# Review of a nanobody against a Pseudomonadota DNA-binding protein

The starting design was a 120-residue nanobody that sat against its target, a DNA-binding protein from Pseudomonadota, using all three CDR loops and one framework residue.

Starting nanobody: QVQLQESGGGLVQPGGSLRLSCAASGFTISTLIMNWVRQAPEKGLEWVSAIFAPGGTTYYKDSVKGRFTVSRDNAKNTLYLQMNSLKPEDAAQYYCAKPSPDGGRMFFYRGQGTQVTVSS

Target: MSAKKDDSLDLCSIKTFAEMSGVSVEEAINWADSGAIPSMKLADFRMVNLARLRDDLLKGKTEFQPGDYSHV

Co-folded model of the target and the binder:
Amino acid sequence: MSAKKDDSLDLCSIKTFAEMSGVSVEEAINWADSGAIPSMKLADFRMVNLARLRDDLLKGKTEFQPGDYSHV
Amino acid sequence: QVQLQESGGGLVQPGGSLRLSCAASGFTISTLIMNWVRQAPEKGLEWVSAIFAPGGTTYYKDSVKGRFTVSRDNAKNTLYLQMNSLKPEDAAQYYCAKPSPDGGRMFFYRGQGTQVTVSS
């Protein structure tokens, strides 16, 4: 395809994040529940805050521990 | 089984170029977040670059921006790091990495690495 565009996602579902990480949905849910990844609720859905994840990677974060993220 | 194998390192002079490769097996990289990280002697692990899926948007540590380019070849299931204008501070063991679970945390699984040495 010819034209380049910025396809950056700022949010994705937990299921999508599991796919992007190559892990089971249950493992990704565990990350979100424990605060190892930045997540939020939107209505009845859990969403991963990809923008925050990218920002922290750019700041040098290379380990993601339970409790690292608030549940905002 | 999941494997990552880095190659393409070597000795270059300051200002030189290298292209690193990371061959993946046991999983498909086209839909994953893939990263390059590096470790110099006496230093901790340092994040260098990432390519996000979908869309393939790339991100770089400020000190390498404009000099390094991450890309992937989905047909070969291989990640690349083109390194131009190399500086002595870029010398390190370079690893490609993917997210992986580890006791409740998200861990960067990586291969054995490939050594980049920059000297005159």

Numbering runs sequentially along each chain, not by an antibody scheme. All structures here were modeled, so every binding effect is a prediction and not a measurement.

In CDR1, L32 and I33 met the target around M20. Framework W47, with F52 and Y59 of CDR2, covered the target helix bearing R54, L57 and L58. CDR3 reached from target S21 across W31 to the loop around F64. Each variant was built on and compared with the best design so far, called the incumbent.

## 1. L32K

L32 in CDR1 rested against target M20, S21 and G22. It was changed to lysine, and predicted binding stayed about the same. Lysine still met M20 and G22, perhaps because its long stem can stand in for leucine. The starting design remained the incumbent.

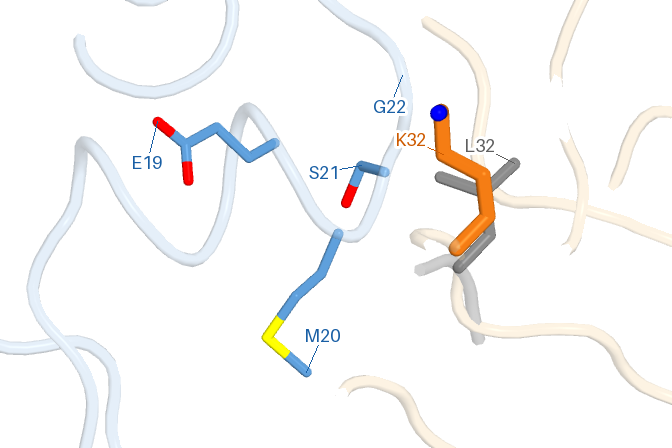
L32K beside target M20, S21 and G22, with the old side chain gray, the new one orange and target residues blue. In every panel, a dashed line is a polar contact in that particular model; the text follows the consensus of the predictions, so the two can differ.

## 2. Y59H

Y59 in CDR2 hydrogen-bonded to target S8 and R54 and lay against the latter. As I read the prediction, Y59H was a non-event, and it was not kept. Histidine lost both bonds but retained the packing, suggesting that the bonds contributed little.

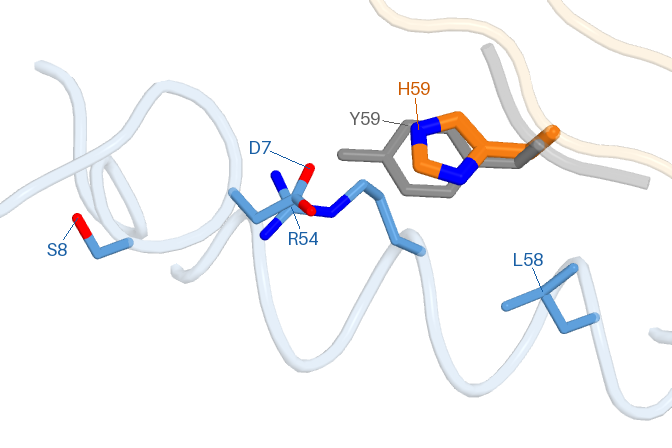
Y59H near target S8, R54 and L58.

## 3. P99Y

P99 in CDR3 leaned on target S21. The predicted consequence of P99Y for complex formation was a large gain, making this variant the incumbent. Tyrosine brushed target F17, S21, V23, W31, L53 and L57, while binder F108 lost contact with target F64. The larger ring may have filled this mostly hydrophobic patch better, though such light contacts only partly explain the gain.

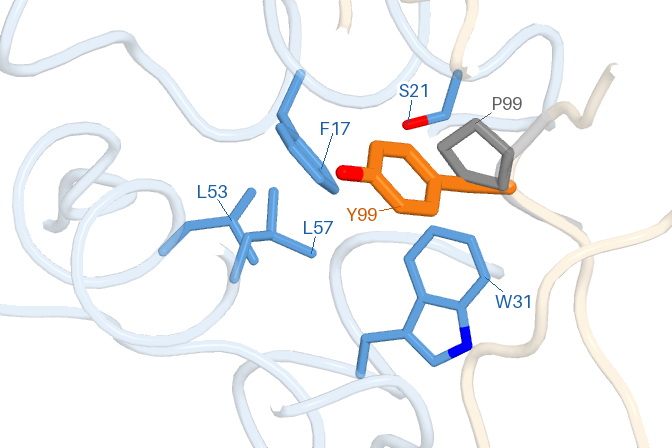
P99Y among target F17, S21, W31, L53 and L57.

## 4. T31W+M106W

T31 in CDR1 grazed target E19 and M20. M106 in CDR3 nestled among target F17, W31, I37 and F64, sharing a backbone hydrogen bond with F64. Grafting both tryptophans onto the incumbent greatly loosened its predicted grip, and they were dropped. No reliable binding mode emerged. Crowding at position 106 is plausible, but neither substitution was tested alone.

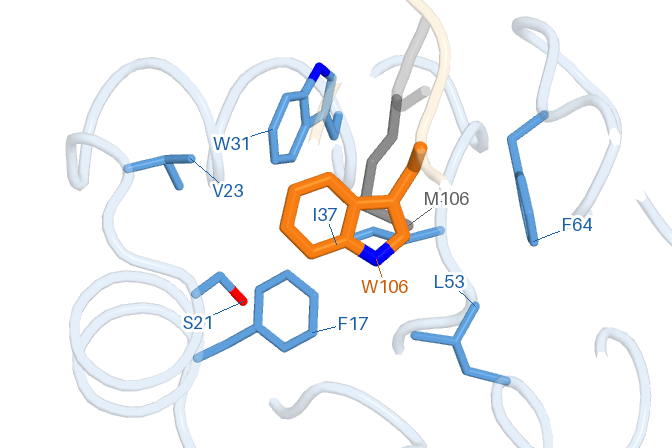
M106W among target F17, W31, I37 and F64.

## 5. G55E+S100A

G55 in CDR2 had no consistent target contact, and S100 in CDR3 only skimmed target W31. Both were changed, and the computed outcome was an improvement, so the pair joined P99Y in the incumbent. E55 lightly touched target L9, and A100 target V23 and W31. These faint contacts do not explain the gain, and the credit cannot be divided.

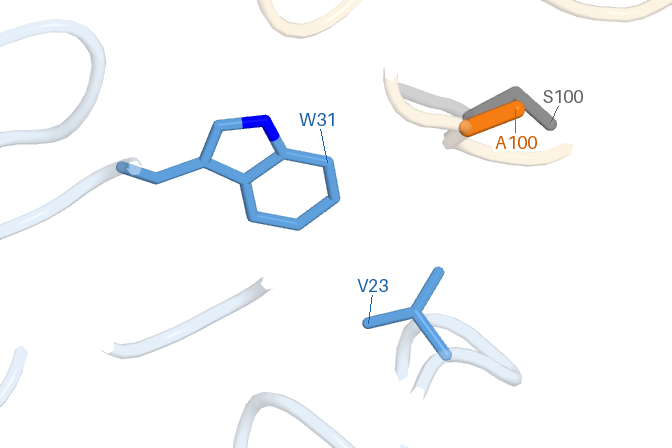
S100A beside target V23 and W31.

## 6. L32K+Y59N

Binder L32 lay along target M20 to G22, while binder Y59 packed against and hydrogen-bonded to target R54. To my eye, the pair was a heavy loss for predicted binding, and it was set aside. The nanobody could not be placed with confidence. L32K had been tolerated in the starting design, so suspicion falls on losing the ring at 59, although a combined effect is possible.

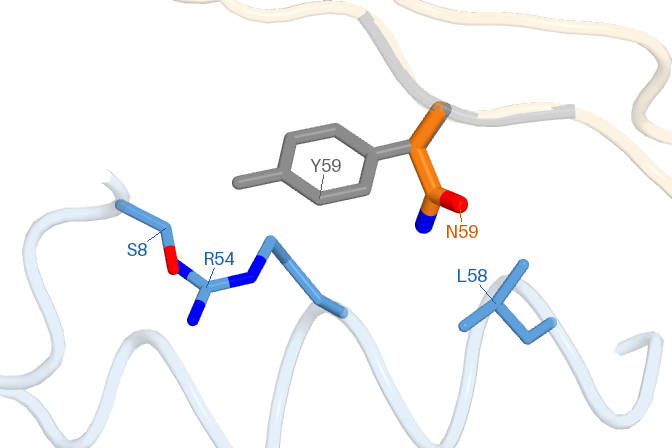
Y59N near target S8, R54 and L58.

## 7. M106R

Binder M106 occupied the pocket lined by target F17, W31, I37 and F64. For modeled complex formation, M106R meant a large loss, and methionine stayed. The model gave no dependable pose, probably because a charged group is costly to bury among hydrophobic side chains.

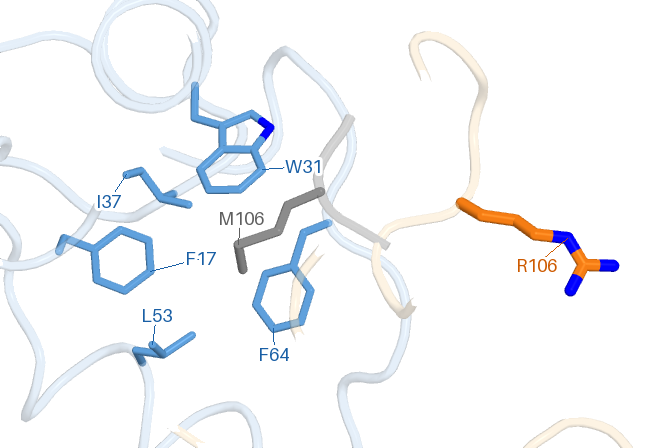
M106R among target F17, W31, I37 and F64.

## 8. K98N

K98 in CDR3 hydrogen-bonded to the backbone of target S21. Putting asparagine there sharply weakened the expected hold on the target, so the incumbent stood. The bound arrangement became uncertain. Asparagine can donate hydrogen bonds, but it likely lacked the reach or positive charge that suited lysine here.

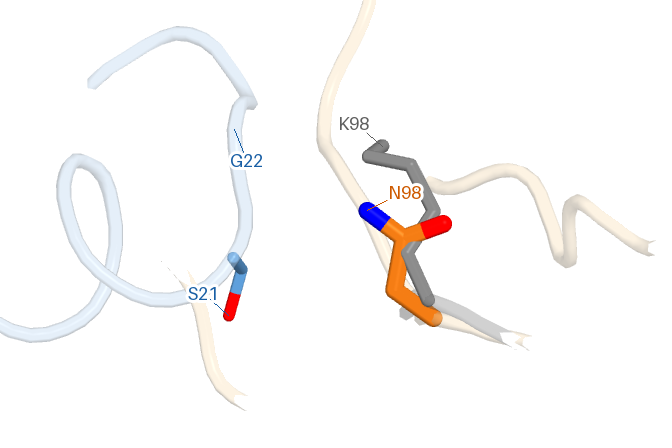
K98N beside target S21 and G22.

## 9. T57V

T57 in CDR2 made glancing contact with target D7 and S8. Valine was substituted, with no real change in predicted binding, and was not retained. It had no persistent target contact, suggesting that the threonine hydroxyl had done little at this edge.

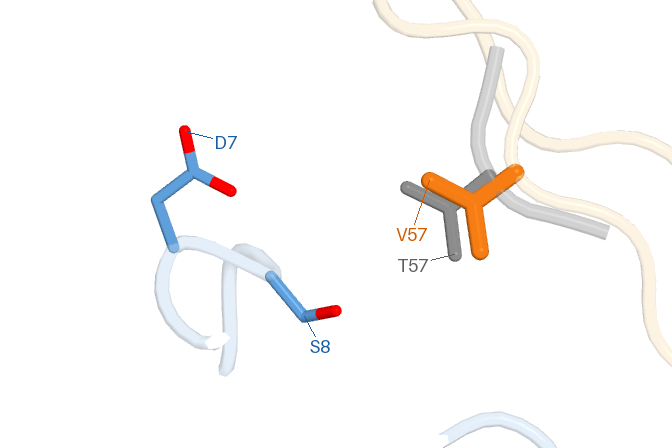
T57V near target D7 and S8.

## 10. A53G

A53 in CDR2 just reached target M20. I read A53G as neutral for computed binding, and alanine stayed. Glycine kept the faint contact, although binder L32 came away from target S21. The methyl group appeared dispensable.

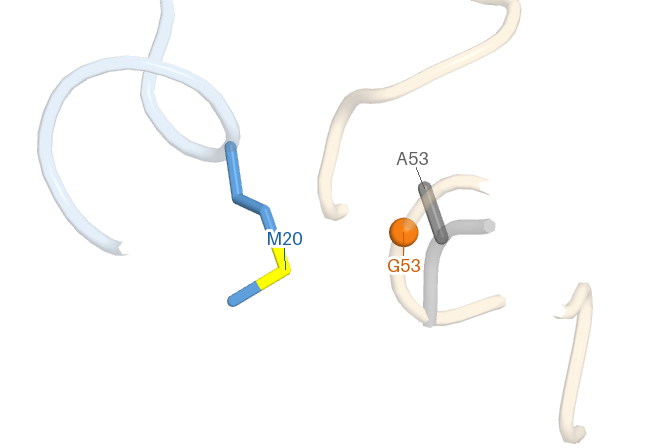
A53G beside target M20.

## 11. I33Y+Y59D

I33 in CDR1 held target M20 through packing and a backbone-to-backbone hydrogen bond, and binder Y59 engaged target R54. The pair's predicted effect on the complex was a large loss, and it was rejected.

The pose shifted. Y33 kept the M20 contacts, D59 touched target S8 and formed a salt bridge with R54, and binder R105 gained one with target E63. Binder W47 picked up target R54 as binder F52 lost it, and binder K98 lost its bond to target S21. The new charge pairs apparently could not offset the rearrangement, which either substitution might have caused.

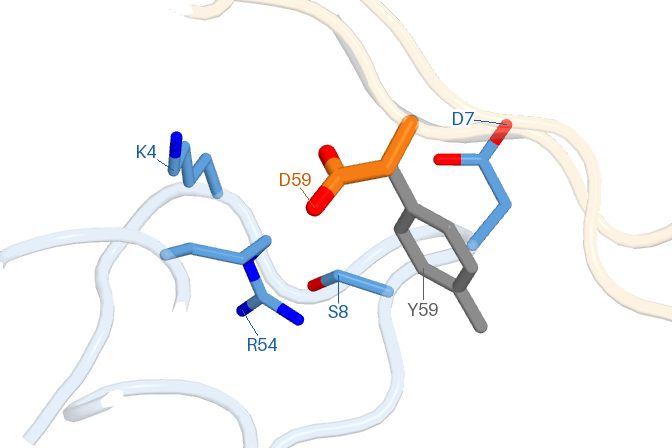
Y59D near target K4, D7, S8 and R54.

## 12. R105F

R105 in CDR3 made a backbone hydrogen bond to target W31 and rested on target Q65. Adding R105F to the incumbent left its modeled grip essentially unchanged, so arginine remained. Phenylalanine preserved both contacts and added target P66, while binder L32 lost target S21. A bond made through the backbone probably depends little on the side chain.

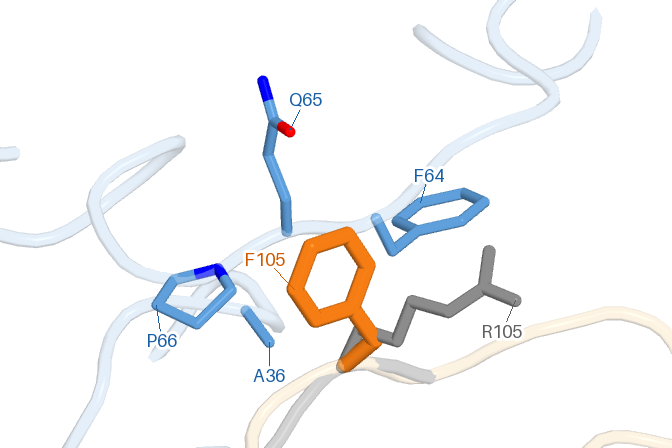
R105F beside target A36, F64, Q65 and P66.

## 13. F107V

F107 in CDR3 made no lasting contact with the target. It was replaced by valine, and predicted binding improved, so F107V was carried forward. Valine had no steady contact either, leaving the gain unexplained by the interface. An effect on the loop's shape between binder M106 and F108 is one possibility.

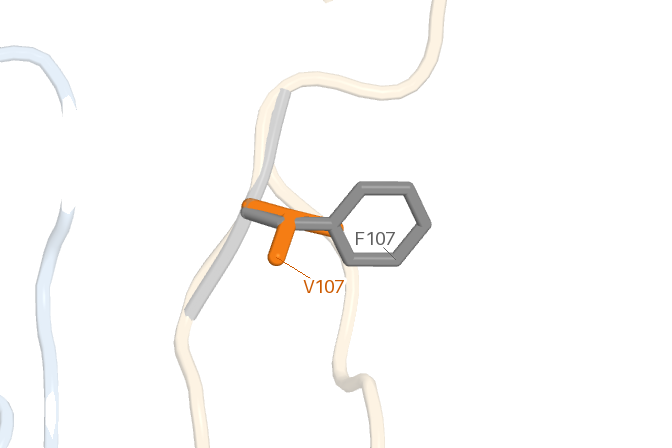
F107V, with no target residue close enough to be drawn.

## 14. N35P+E55P

N35 in CDR1 grazed target L57, and E55 in CDR2 grazed target D7 and L9. In my reading, the two prolines were a severe loss for predicted binding, and neither was kept. No trustworthy pose resulted. Proline restricts the backbone and removes its amide hydrogen, which may have distorted the nanobody at either site.

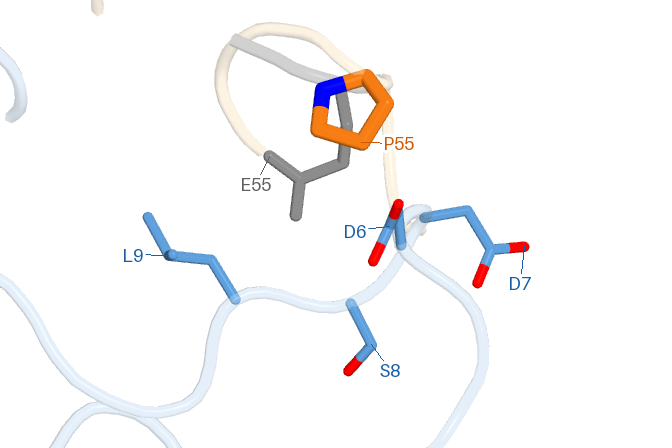
E55P near target D6, D7, S8 and L9.

## 15. F52W+K98E

F52 in CDR2 lay against target R54, and binder K98 bonded to the backbone of target S21. The computed consequence for complex formation was a steep decline, and the incumbent held. The binding mode was unresolved. Given the earlier K98N result, K98E was the likelier cause, since glutamate reverses the charge and cannot donate lysine's hydrogen bond.

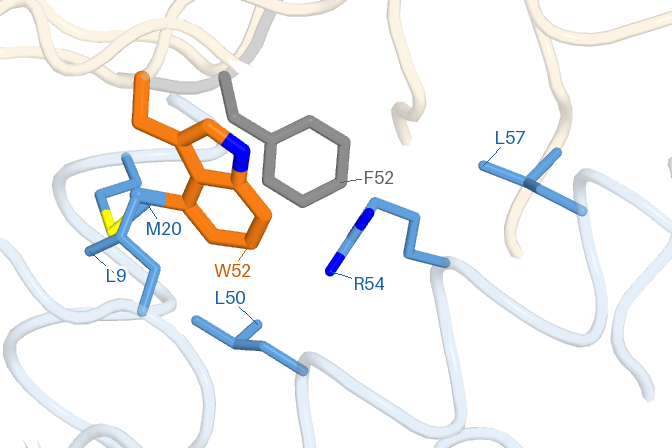
F52W among target M20, L50, R54 and L57.

## 16. A53F+P101K

Binder A53 lightly touched target M20, while P101 in CDR3 sat on target E27 and W31. Grafting in both substitutions made the predicted grip far weaker, and they were discarded. Yet F53 packed against target L9 and M20, and K101 kept proline's partners. Binder R105 gained a salt bridge with target E63, and binder L32 lost target S21. These contacts neither account for the decline nor single out a substitution.

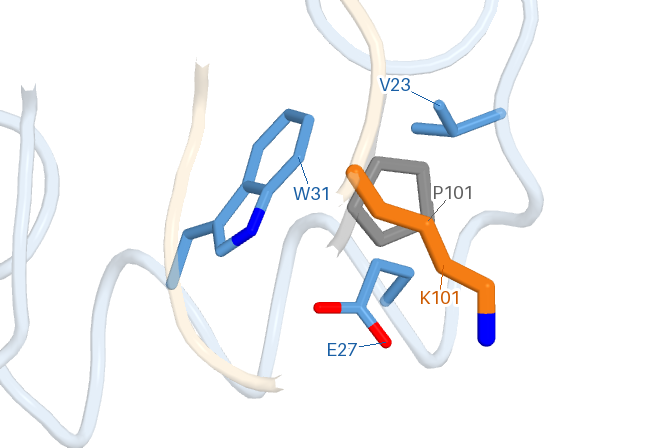
P101K beside target V23, E27 and W31.

## 17. F52W

Binder F52, which leaned on target R54, was changed to tryptophan on its own. The outcome for predicted binding was no appreciable change, and phenylalanine stayed. The larger ring kept R54 and also reached target L50. Its tolerance on the same incumbent points to K98E as the damaging part of variant 15.

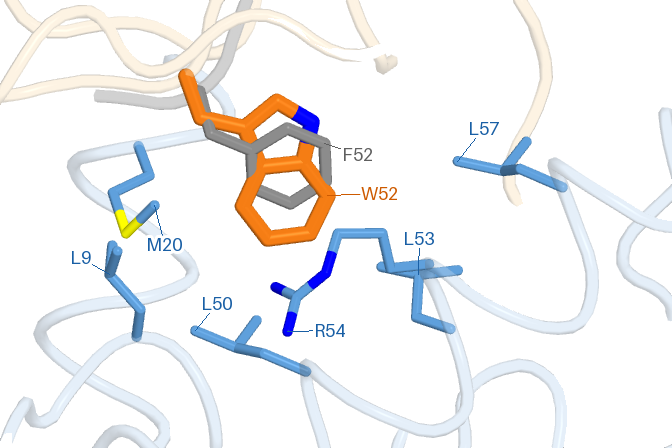
F52W among target L50, L53, R54 and L57.

## 18. T57A

Binder T57 now brushed only target D7. The way I see it, T57A made little difference to modeled binding, and it was not adopted. Alanine skimmed target S8 instead. As with valine, the position seemed too peripheral for a modest change to matter.

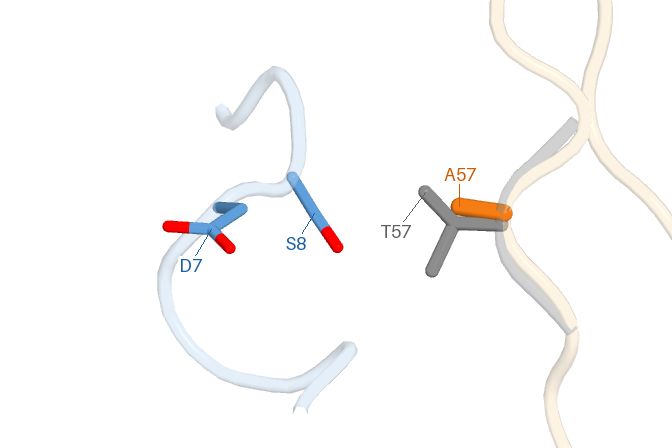
T57A near target D7 and S8.

## 19. I33K

Binder I33 packed against target M20 and paired with its backbone. The expected consequence of I33K for the complex was a large loss, and isoleucine was retained. The model found no convincing placement. Lysine offers the same backbone groups, so the likely problem was a charged side chain in a hydrophobic setting.

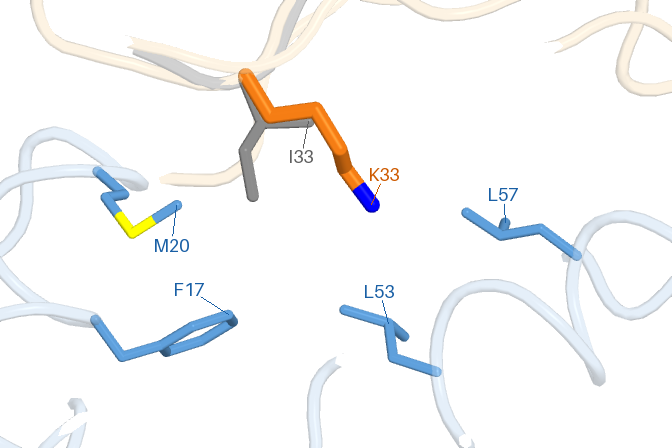
I33K among target F17, M20, L53 and L57.

## The resulting design and what the target favors

The best design overall carried G55E+P99Y+S100A+F107V. It was predicted to bind far better than the start, with a confidently modeled interface.

Final nanobody: QVQLQESGGGLVQPGGSLRLSCAASGFTISTLIMNWVRQAPEKGLEWVSAIFAPEGTTYYKDSVKGRFTVSRDNAKNTLYLQMNSLKPEDAAQYYCAKYAPDGGRMVFYRGQGTQVTVSS

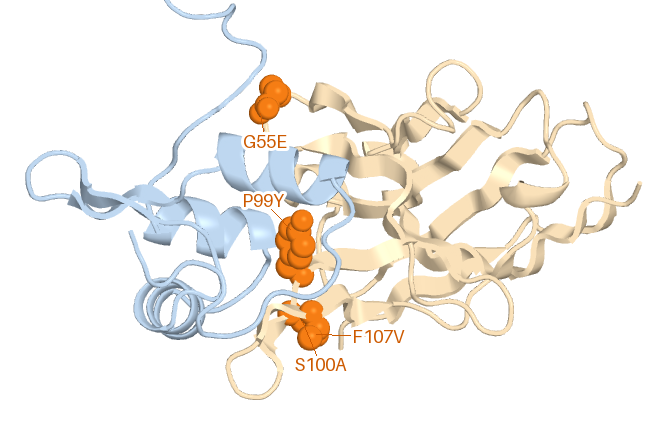
The final complex, with the target pale blue, the binder pale orange and side chains that differ from the start as orange spheres.

The predictions favor a binder that covers the target's hydrophobic face while hydrogen-bonding to its backbone. In CDR3, that means methionine at 106 for the pocket of target F17, W31, I37 and F64, lysine at 98 to reach target S21, and tyrosine at 99, which gave the largest gain. In CDR1, it means hydrophobic I33 against target M20. Binder W47, P101 and F108 also carry the interface, though none was varied alone.

Against target R54, the models favor rings at binder positions 52 and 59, accepting tryptophan and histidine respectively. They also prefer binder V107 and the E55 and A100 pair, despite little direct contact. Binder positions 32, 53, 57 and 105 tolerated the single substitutions tried, without benefit.

The predictions argue against a positive charge at binder position 33 or 106, and against giving up K98. Evidence from pairs alone also warns against T31W+M106W, L32K+Y59N, I33Y+Y59D, N35P+E55P and A53F+P101K. Extra contacts, even salt bridges, were no assurance of better predicted binding.